An isoleucine on a loop of the I78 family peptidase inhibitor from Pseudomonas sits where the heavy and light chains of an antibody Fv close around it. The inhibitor is our target, and the Fv is our binder. Every structure and binding outcome here is a computer prediction, not a measurement.

Target sequence: MENCIDLTTSVQHLIGTRYVESVKAYILEMTGLMSVIGPNDISTMDIRTDRIYVDVDEAGNISRLRIG

Starting Fv: VH: QVQLQQSGPRLVRPSQTLSLTCAISGDSISITNAMWSWIRQSPSRGLEWLGRTYYNSKWKNDYAVSVKSRITVNPDTSRNQFTLQLNSVTPEDTALYYCARVLVEDGQPRHSALGYWGQGTLVTVSS VL: QSALTQPASVSGSPGQSITISCTGTSSDIGAYNWVNWYQQHPDKAPKVLLYEVDYRPSGVSSRFSGSKSGNTASLTISGLQAEDQADYHCSSLDGNLNTVFGGGTKLTVL

A model of the two together, with the target as the first chain:
């Protein structure tokens, strides 16, 4: 039975913490995903299920982790 | 700001090809930072996504199963526009047709959402 | 086949709150956070109201909020106003990453 798949569950504790570039490696290790796109990165314009984006608020804290 | 302007014939006879154009201003189609879609709307079916074009190493398309055998969506980088062709139309293809572009928020595309829409073109298929 | 299911109509009085549901399957709404909501006034193109479950684009009132539980997403409009009378559409990506829409919900403000 397919349930809601939230591939970001293992890193949800990062919400509210400051984004630094070194956190990308941690995100990849914890999620097993293929790539991570930080707030200032450029990505290809396809839709992927193995790629995670990190959004930040005005203070530079992680506000959302999203698959796309 | 991004604007989408639609053009094309408003009456098409059955068995012919429906062709519509979506011209883009305020942004460029020629770079690989967006997805461009066609959607139609009818009273009986509501909103129905038809397909998209986007660049990933080359121009690619995704099409809805319901129209996949009859649809083509093409970018035209020289004219900064993209087109819809729907072959072998029937009266059931009568609808209000929209073009649309992916939503961009905080400088990032939100791939699942359609943030910029054309004005709509009502196309009637009848003899 | 996984058309998204919305109620055909809902109604409410000015100042009240209403909720519009959008039910899909484990392969679309249940799989990822890709549900979006559009508002459409008569003779106008749809306008994105919420994206990715609960995010509001710049310029959209905080009276509009979204949530998701299992295979069902919800749009909540608080403090209903006359101008909220419109059609509301949900969308998601399906298991093939193609876009699908709900059937639409007509909101009447009485």
């Amino acid at each position: 039975m397919e349930n809601c798949i939230d591939l970001t569950t293992s890193v949800q504790h990062l919400i509210g913490t400051r984004y630094v570039e070194s956190v990308k490696a941690y995100i990849l290790e914890m999620t097993g995903l293929m790539s991570v796109i930080g707030p200032n990165d450029i990505s290809t314009m396809d839709i992927r299920t193995d790629r995670i984006y990190v959004d930040v608020d005005e203070a530079g804290n992680i506000s959302r982790l999203r698959i796309g | 700001q991004v604007q989408l302007q639609q053009s094309g014939p408003r009456l098409v006879r059955p068995s012919q090809t429906l062709s519509l154009t979506c011209a883009i201003s305020g942004d460029s189609i020629s770079i690989t930072n967006a997805m461009w879609s066609w959607i139609r709307q009818s009273p009986s079916r509501g909103l129905e996504w038809l397909g998209r074009t986007y660049y990933n190493s080359k121009w690619k398309n995704d099409y809805a199963v319901s129209v996949k055998s009859r649809i083509t969506v093409n970018p035209d980088t020289s004219r900064n526009q993209f087109t819809l062709q729907l072959n072998s139309v029937t009266p059931e293809d009568t609808a209000l047709y929209y073009c649309a572009r992916v939503l961009v928020e905080d400088g990032q595309p939100r791939h699942s959402a359609l943030g910029y829409w054309g004005q709509g073109t009502l196309v009637t298929v009848s003899s | 086949q996984s058309a998204l299911t919305q109620p055909a109509s809902v109604s409410g009085s000015p100042g009240q709150s209403i909720t519009i549901s959008c039910t899909g399957t484990s392969s679309d709404i249940g799989a990822y956070n890709w549900v979006n909501w559009y508002q459409q006034h008569p003779d106008k193109a749809p306008k994105v109201l919420l994206y990715e479950v609960d995010y509001r684009p710049s310029g959209v009132s905080s009276r509009f909020s979204g949530s998701k539980s299992g295979n069902t997403a919800s749009l909540t409009i608080s403090g209903l106003q006359a101008e909220d009378q419109a059609d509301y559409h949900c969308s998601s990506l399906d298991g093939n990453l193609n876009t699908v829409f709900g059937g639409g919900t007509k909101l009447t403000v009485l």

Binder residues carry HC or LC for heavy or light chain and are numbered sequentially along each chain; unprefixed residues are the target's. Our isoleucine is Ile47, which follows Met45 and Asp46, while the target's strands contribute Tyr53, Asp55, Arg64, Arg66 and Ile67. Each mutant is made from the best design so far, the reference, and compared with it.

## HC His111Phe

What happens when a histidine in CDR-H3 becomes a nonpolar ring? HC His111Phe is expected to leave affinity about the same, so the reference stands. Both rings lie against Met45 and Ile47, but phenylalanine gives up Tyr53 for Asp46, apparently an even trade.

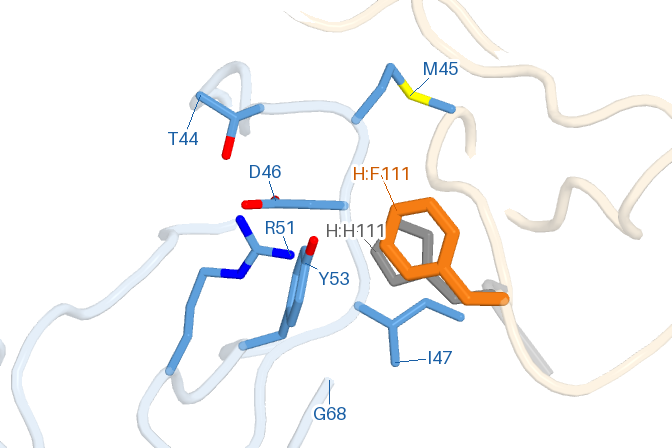
HC His111Phe near Met45, Ile47 and Tyr53, with the old side chain gray, the new one orange and target residues blue. Only one of the repeated predictions is pictured each time, with dashes for its possible hydrogen bonds; the text follows the consensus of the predictions, so the two can differ.

## HC Thr32Trp

What does a much larger side chain do in CDR-H1? HC Thr32Trp is expected to enhance affinity, and this mutant becomes the reference. Threonine only grazes Met45, whereas tryptophan reaches Ile42 and Ser43, probably covering loop surface that a small residue cannot. Elsewhere, HC His111 gains a hydrogen bond to Tyr53.

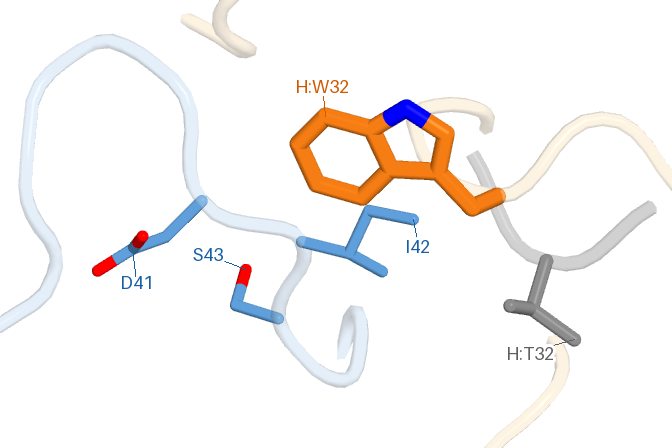
HC Thr32Trp beside Asp41, Ile42 and Ser43, with the old binder laid onto the new pose.

## HC His111Asp

Can an acid stand in for the CDR-H3 histidine? HC His111Asp is expected to reduce affinity sharply. Histidine nestles among Met45, Ile47, Tyr53 and Gly68 and hydrogen-bonds to Tyr53. The mutant cannot be placed reliably, so we can only infer that a short, charged group suits these largely nonpolar surroundings poorly.

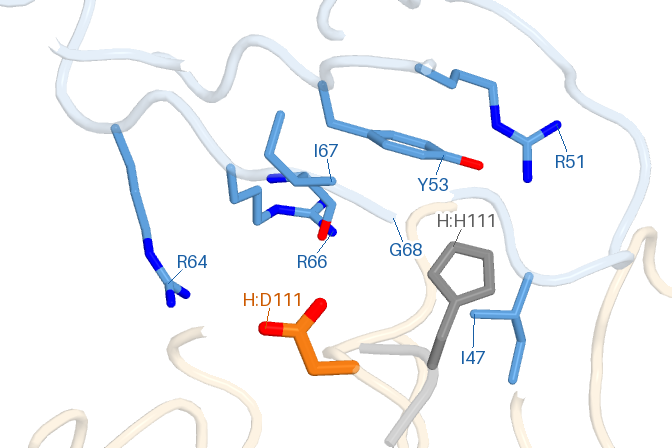
HC His111Asp laid onto the earlier design's pose, near Ile47, Tyr53 and Gly68.

## LC Leu93Asn

How does a polar residue fare in CDR-L3? With LC Leu93Asn, predicted affinity holds about level, and the reference keeps leucine. Asparagine retains little of leucine's contact with Ile47. New salt bridges, from LC Glu52 to Arg66 and from LC Asp54 to Arg64, may make up the difference.

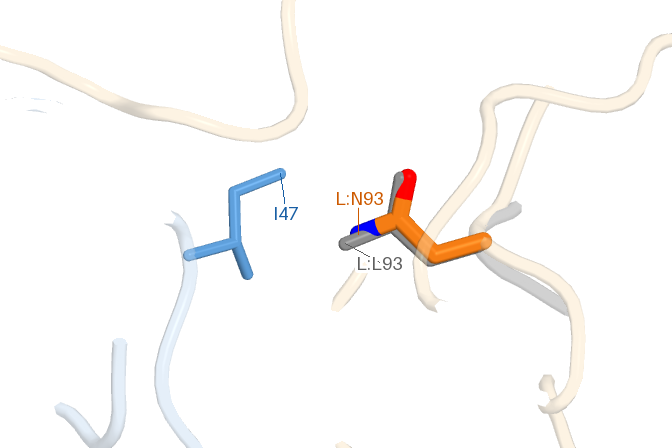
LC Leu93Asn next to Ile47.

## HC Trp32Leu

Would another hydrophobic residue serve in place of the CDR-H1 tryptophan? HC Trp32Leu is expected to reduce affinity. Leucine leaves Ile42 and Ser43 and merely brushes Met45, suggesting that this position needs reach and breadth as well as nonpolar character.

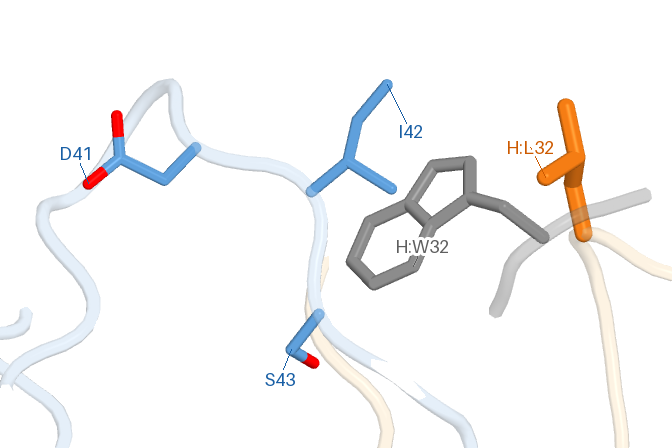
HC Trp32Leu beside Asp41, Ile42 and Ser43.

## HC Trp32Ser/LC Tyr32Trp

What if tryptophan leaves CDR-H1 and appears in CDR-L1? Reduced affinity is expected for HC Trp32Ser/LC Tyr32Trp. Serine loses Ile42 and Ser43, while the new tryptophan keeps tyrosine's contact with Thr49 and adds Leu7. The heavy-chain loss plausibly dominates, though the swaps are not tested separately.

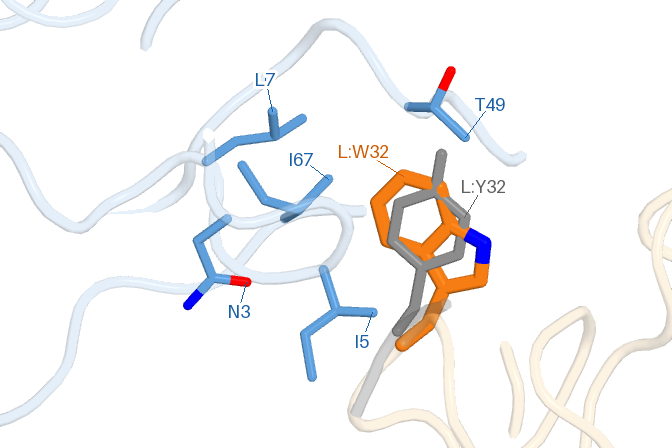
LC Tyr32Trp among Leu7, Thr49 and Ile67.

## HC Trp32Glu

And a long, charged side chain in CDR-H1? HC Trp32Glu, too, is expected to reduce affinity. Glutamate gives up Ile42 and Ser43 for a faint touch on Met45. Threonine, leucine and serine sit much the same way, which points to the broad indole ring as the useful feature.

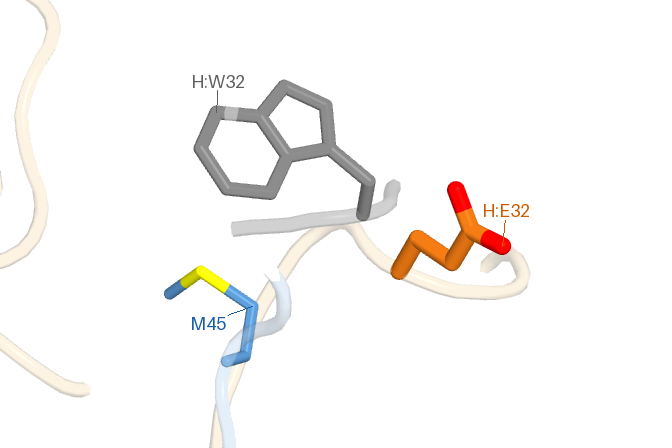
HC Trp32Glu near Met45, with the old binder laid onto the new pose.

## HC Asn33Gln/HC Pro109Leu

What comes of changing CDR-H1 and CDR-H3 together? HC Asn33Gln/HC Pro109Leu is expected to reduce affinity. Glutamine, like asparagine, hardly meets Met45. Leucine keeps proline's contact with Met45 but loses the backbone hydrogen bond to Arg66, and HC Trp32 comes away from Ile42 and Ser43. Either swap might be reshaping its loop.

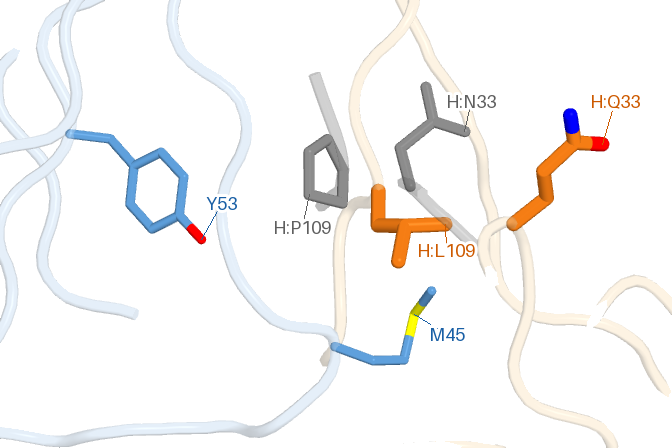
HC Asn33Gln/HC Pro109Leu with Met45 and Tyr53.

## HC Tyr54Val

Does CDR-H2 prefer a ring or a small branched residue? A large reduction in affinity is expected from HC Tyr54Val. Tyrosine spans Met45 and Asp46, but valine reaches only Met45. HC Trp32 also loses Ser43, and HC Gln108 its hydrogen bond to the Pro39 backbone, so the tyrosine may help seat the binder along this loop.

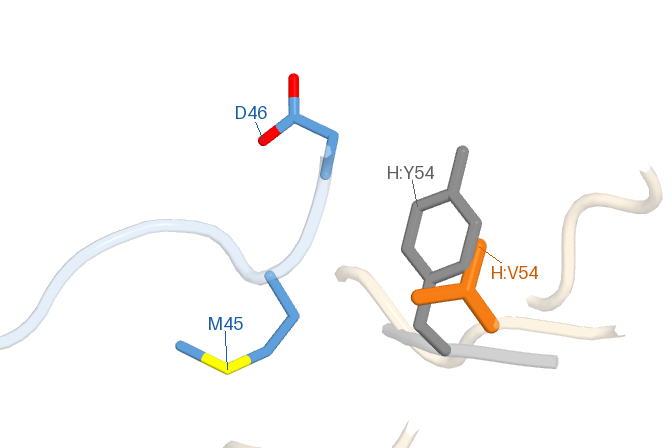
HC Tyr54Val beside Met45 and Asp46.

## LC Ala31Ile/LC Asp54Trp

What do bulkier, more hydrophobic residues bring to CDR-L1 and CDR-L2? LC Ala31Ile/LC Asp54Trp is expected to enhance affinity, and both swaps enter the reference. Isoleucine, like alanine, only skims Ile5, and neither aspartate nor tryptophan holds a steady target contact. LC Tyr32 gains Ile67, while LC Trp34 stops packing against it and LC Glu52 loses its salt bridge to Arg64. These contacts do not explain the gain, and neither swap can be credited alone.

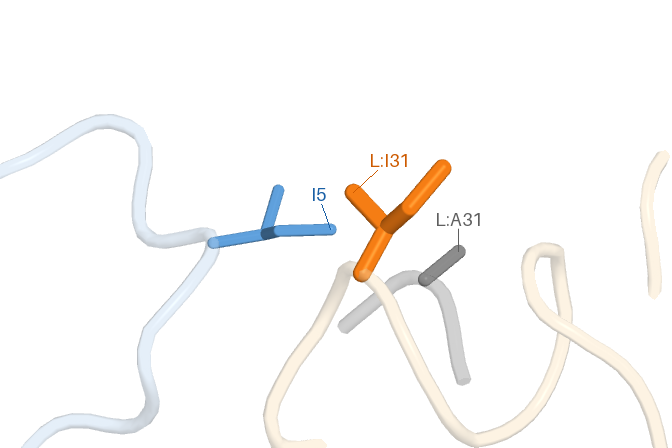
LC Ala31Ile near Ile5.

## HC Gln108Leu

Can a nonpolar residue of similar size replace the CDR-H3 glutamine? HC Gln108Leu is expected to reduce affinity greatly. Glutamine hydrogen-bonds to the backbone of Pro39 and Asp41. Leucine's side chain cannot make such bonds and only grazes Asp55 and Arg66, so the binder probably loses an anchor.

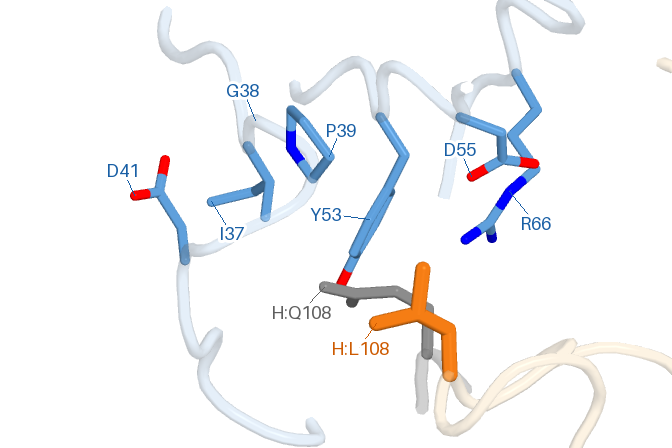
HC Gln108Leu among Pro39, Asp41, Asp55 and Arg66.

## LC Leu93Phe

How does an aromatic ring do in CDR-L3? For LC Leu93Phe, the prediction is much reduced affinity. Phenylalanine still meets Ile47, but HC His111 loses its hydrogen bond to Tyr53. Since the smaller asparagine is tolerated in an earlier reference, extra bulk may be disturbing the fit.

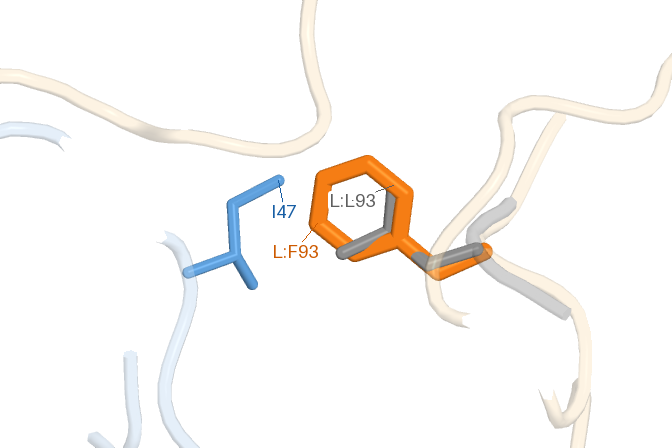
LC Leu93Phe next to Ile47.

## HC His111Phe in the current reference

What does our first swap do in the present setting? This time HC His111Phe is expected to enhance affinity, and it joins the reference. Phenylalanine forfeits the hydrogen bond to Tyr53, yet keeps histidine's packing with Ile47, Tyr53 and Gly68 and adds Met45. In the starting design the same swap loses touch with Tyr53, so the intervening swaps may position the ring for fuller nonpolar contact.

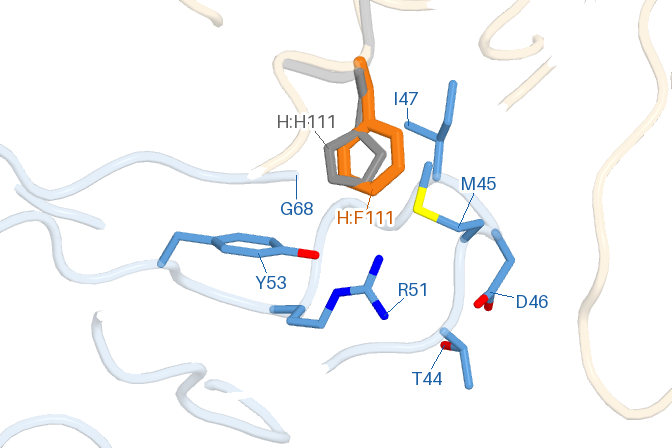
HC His111Phe among Met45, Ile47, Tyr53 and Gly68.

## HC Asn33Leu

What if the CDR-H1 asparagine turns hydrophobic? HC Asn33Leu is expected to reduce affinity steeply. Neither residue does more than brush Met45, so direct contact offers no explanation. The effect may travel through loop shape: HC Trp32 loses Ser43, HC Gln108 its bond to Pro39, and HC Pro109 its backbone bond to Arg66.

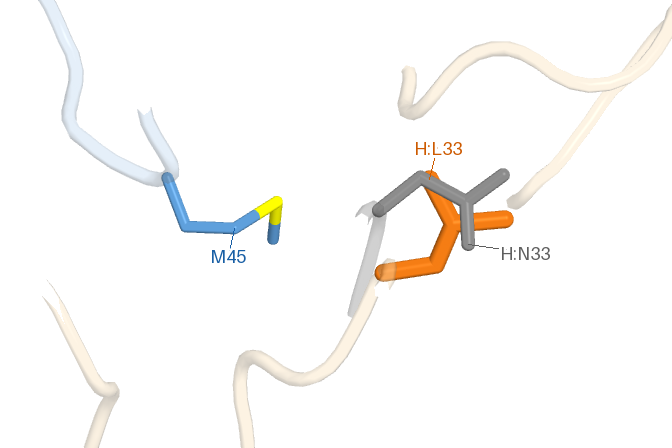
HC Asn33Leu near Met45.

## HC Pro109Tyr

Can tyrosine take over from the CDR-H3 proline? We expect HC Pro109Tyr to reduce affinity by a wide margin. Proline rests on Met45 while its backbone hydrogen-bonds to Arg66, and the mutant has no dependable pose to compare. Proline's compact, rigid ring may hold the loop in a shape that tyrosine disrupts.

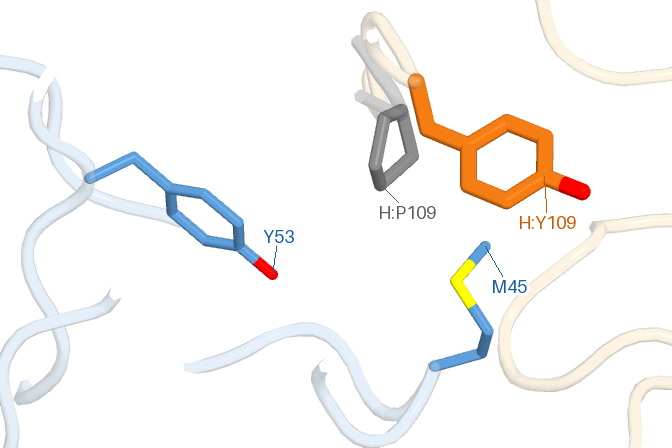
HC Pro109Tyr laid onto the earlier design's pose, near Met45 and Tyr53.

## HC Tyr54Phe

What follows from removing a hydroxyl in CDR-H2? HC Tyr54Phe is expected to reduce affinity. Both rings cover Met45 and Asp46, so the contacts leave the loss unexplained. The penalty is milder than valine's in an earlier reference, suggesting that ring and hydroxyl both contribute.

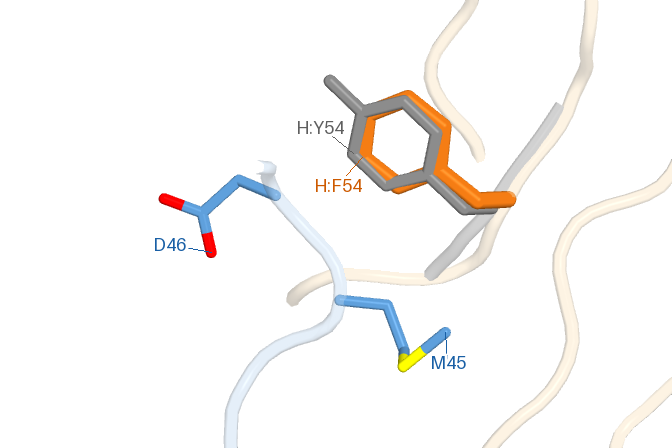
HC Tyr54Phe beside Met45 and Asp46.

## LC Leu97Val

And trimming a carbon from another CDR-L3 leucine? Greatly reduced affinity is expected with LC Leu97Val. Valine still touches Ile47, and LC Ile31 gains a backbone hydrogen bond with Leu7, but HC Trp32 leaves Ile42 and Ser43 and HC Asn56 leaves Thr44. Perhaps the target shifts toward the shorter side chain at the heavy chain's expense.

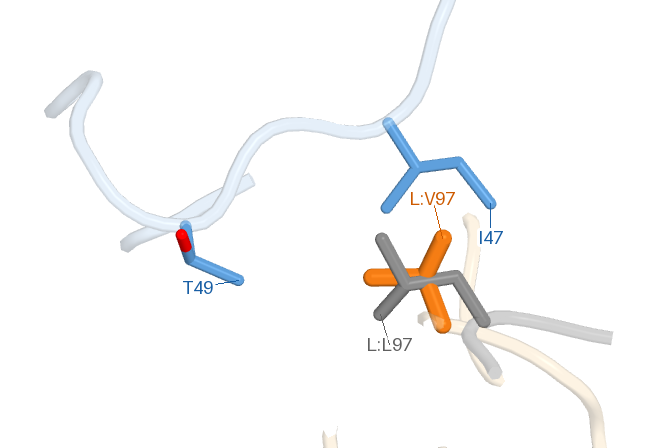
LC Leu97Val with Ile47 and Thr49.

## LC Ile31Lys/LC Leu97Phe

How about a positive charge in CDR-L1 with a ring in CDR-L3? LC Ile31Lys/LC Leu97Phe is expected to reduce affinity strongly. Lysine loses isoleucine's light touch on Ile5 and Asp6. Phenylalanine keeps Ile47 and adds Thr49, but HC Tyr54 loses Asp46, HC Asn56 loses Thr44 and LC Tyr32 loses Ile67. Crowding near Ile47 is plausible, though either swap could be responsible.

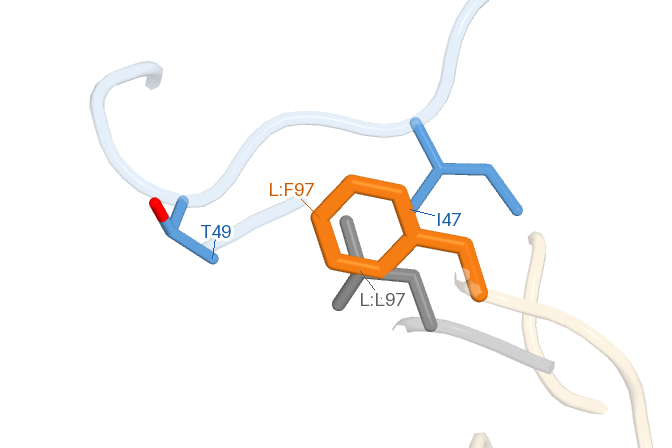
LC Leu97Phe with Ile47 and Thr49.

## What the target asks of a binder

The best design overall carries HC Thr32Trp/HC His111Phe/LC Ala31Ile/LC Asp54Trp. Together these swaps are expected to enhance affinity greatly over the start, and the interface is modelled with moderate confidence.

Final Fv: VH: QVQLQQSGPRLVRPSQTLSLTCAISGDSISIWNAMWSWIRQSPSRGLEWLGRTYYNSKWKNDYAVSVKSRITVNPDTSRNQFTLQLNSVTPEDTALYYCARVLVEDGQPRFSALGYWGQGTLVTVSS VL: QSALTQPASVSGSPGQSITISCTGTSSDIGIYNWVNWYQQHPDKAPKVLLYEVWYRPSGVSSRFSGSKSGNTASLTISGLQAEDQADYHCSSLDGNLNTVFGGGTKLTVL

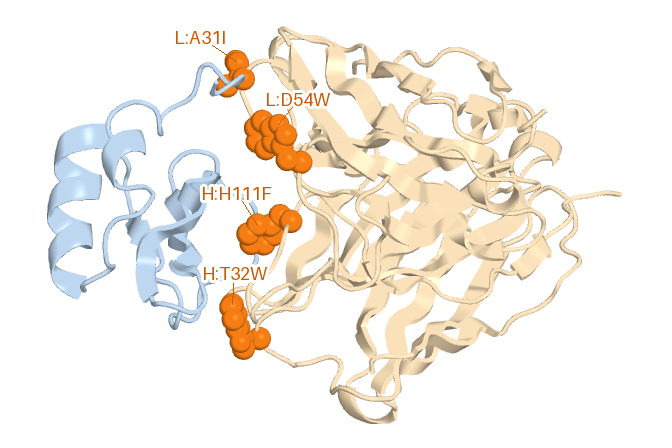
The whole final complex, with the target pale blue, the binder pale orange and side chains that differ from the start as orange spheres.

The predictions favor a binder that follows the target's loop from Pro39 to Ile47 closely. That means tryptophan at HC 32 to reach Ile42 and Ser43, tyrosine at HC 54 across Met45 and Asp46, and an uncharged ring at HC 111 among Met45, Ile47 and Tyr53, with phenylalanine preferred once the other swaps are present. Ile47 is best flanked by medium-sized residues: leucine at LC 97, and leucine or possibly asparagine at LC 93.

The favored polar contacts run from HC Gln108 to the loop's backbone and from the HC Pro109 backbone to Arg66. Salt bridges from HC Arg110 to Asp55 and from LC Glu52 to Arg64 appear in the final model, though no swap tests them. LC Ile31 and LC Trp54 are favored as a pair, for reasons that remain unclear.

The predictions argue against shrinking HC 32 or HC 54, placing an acid at HC 111, replacing the proline at HC 109, enlarging LC 93 or shortening LC 97. They also favor keeping the amides at HC 108 and HC 33, even though the latter scarcely meets the target.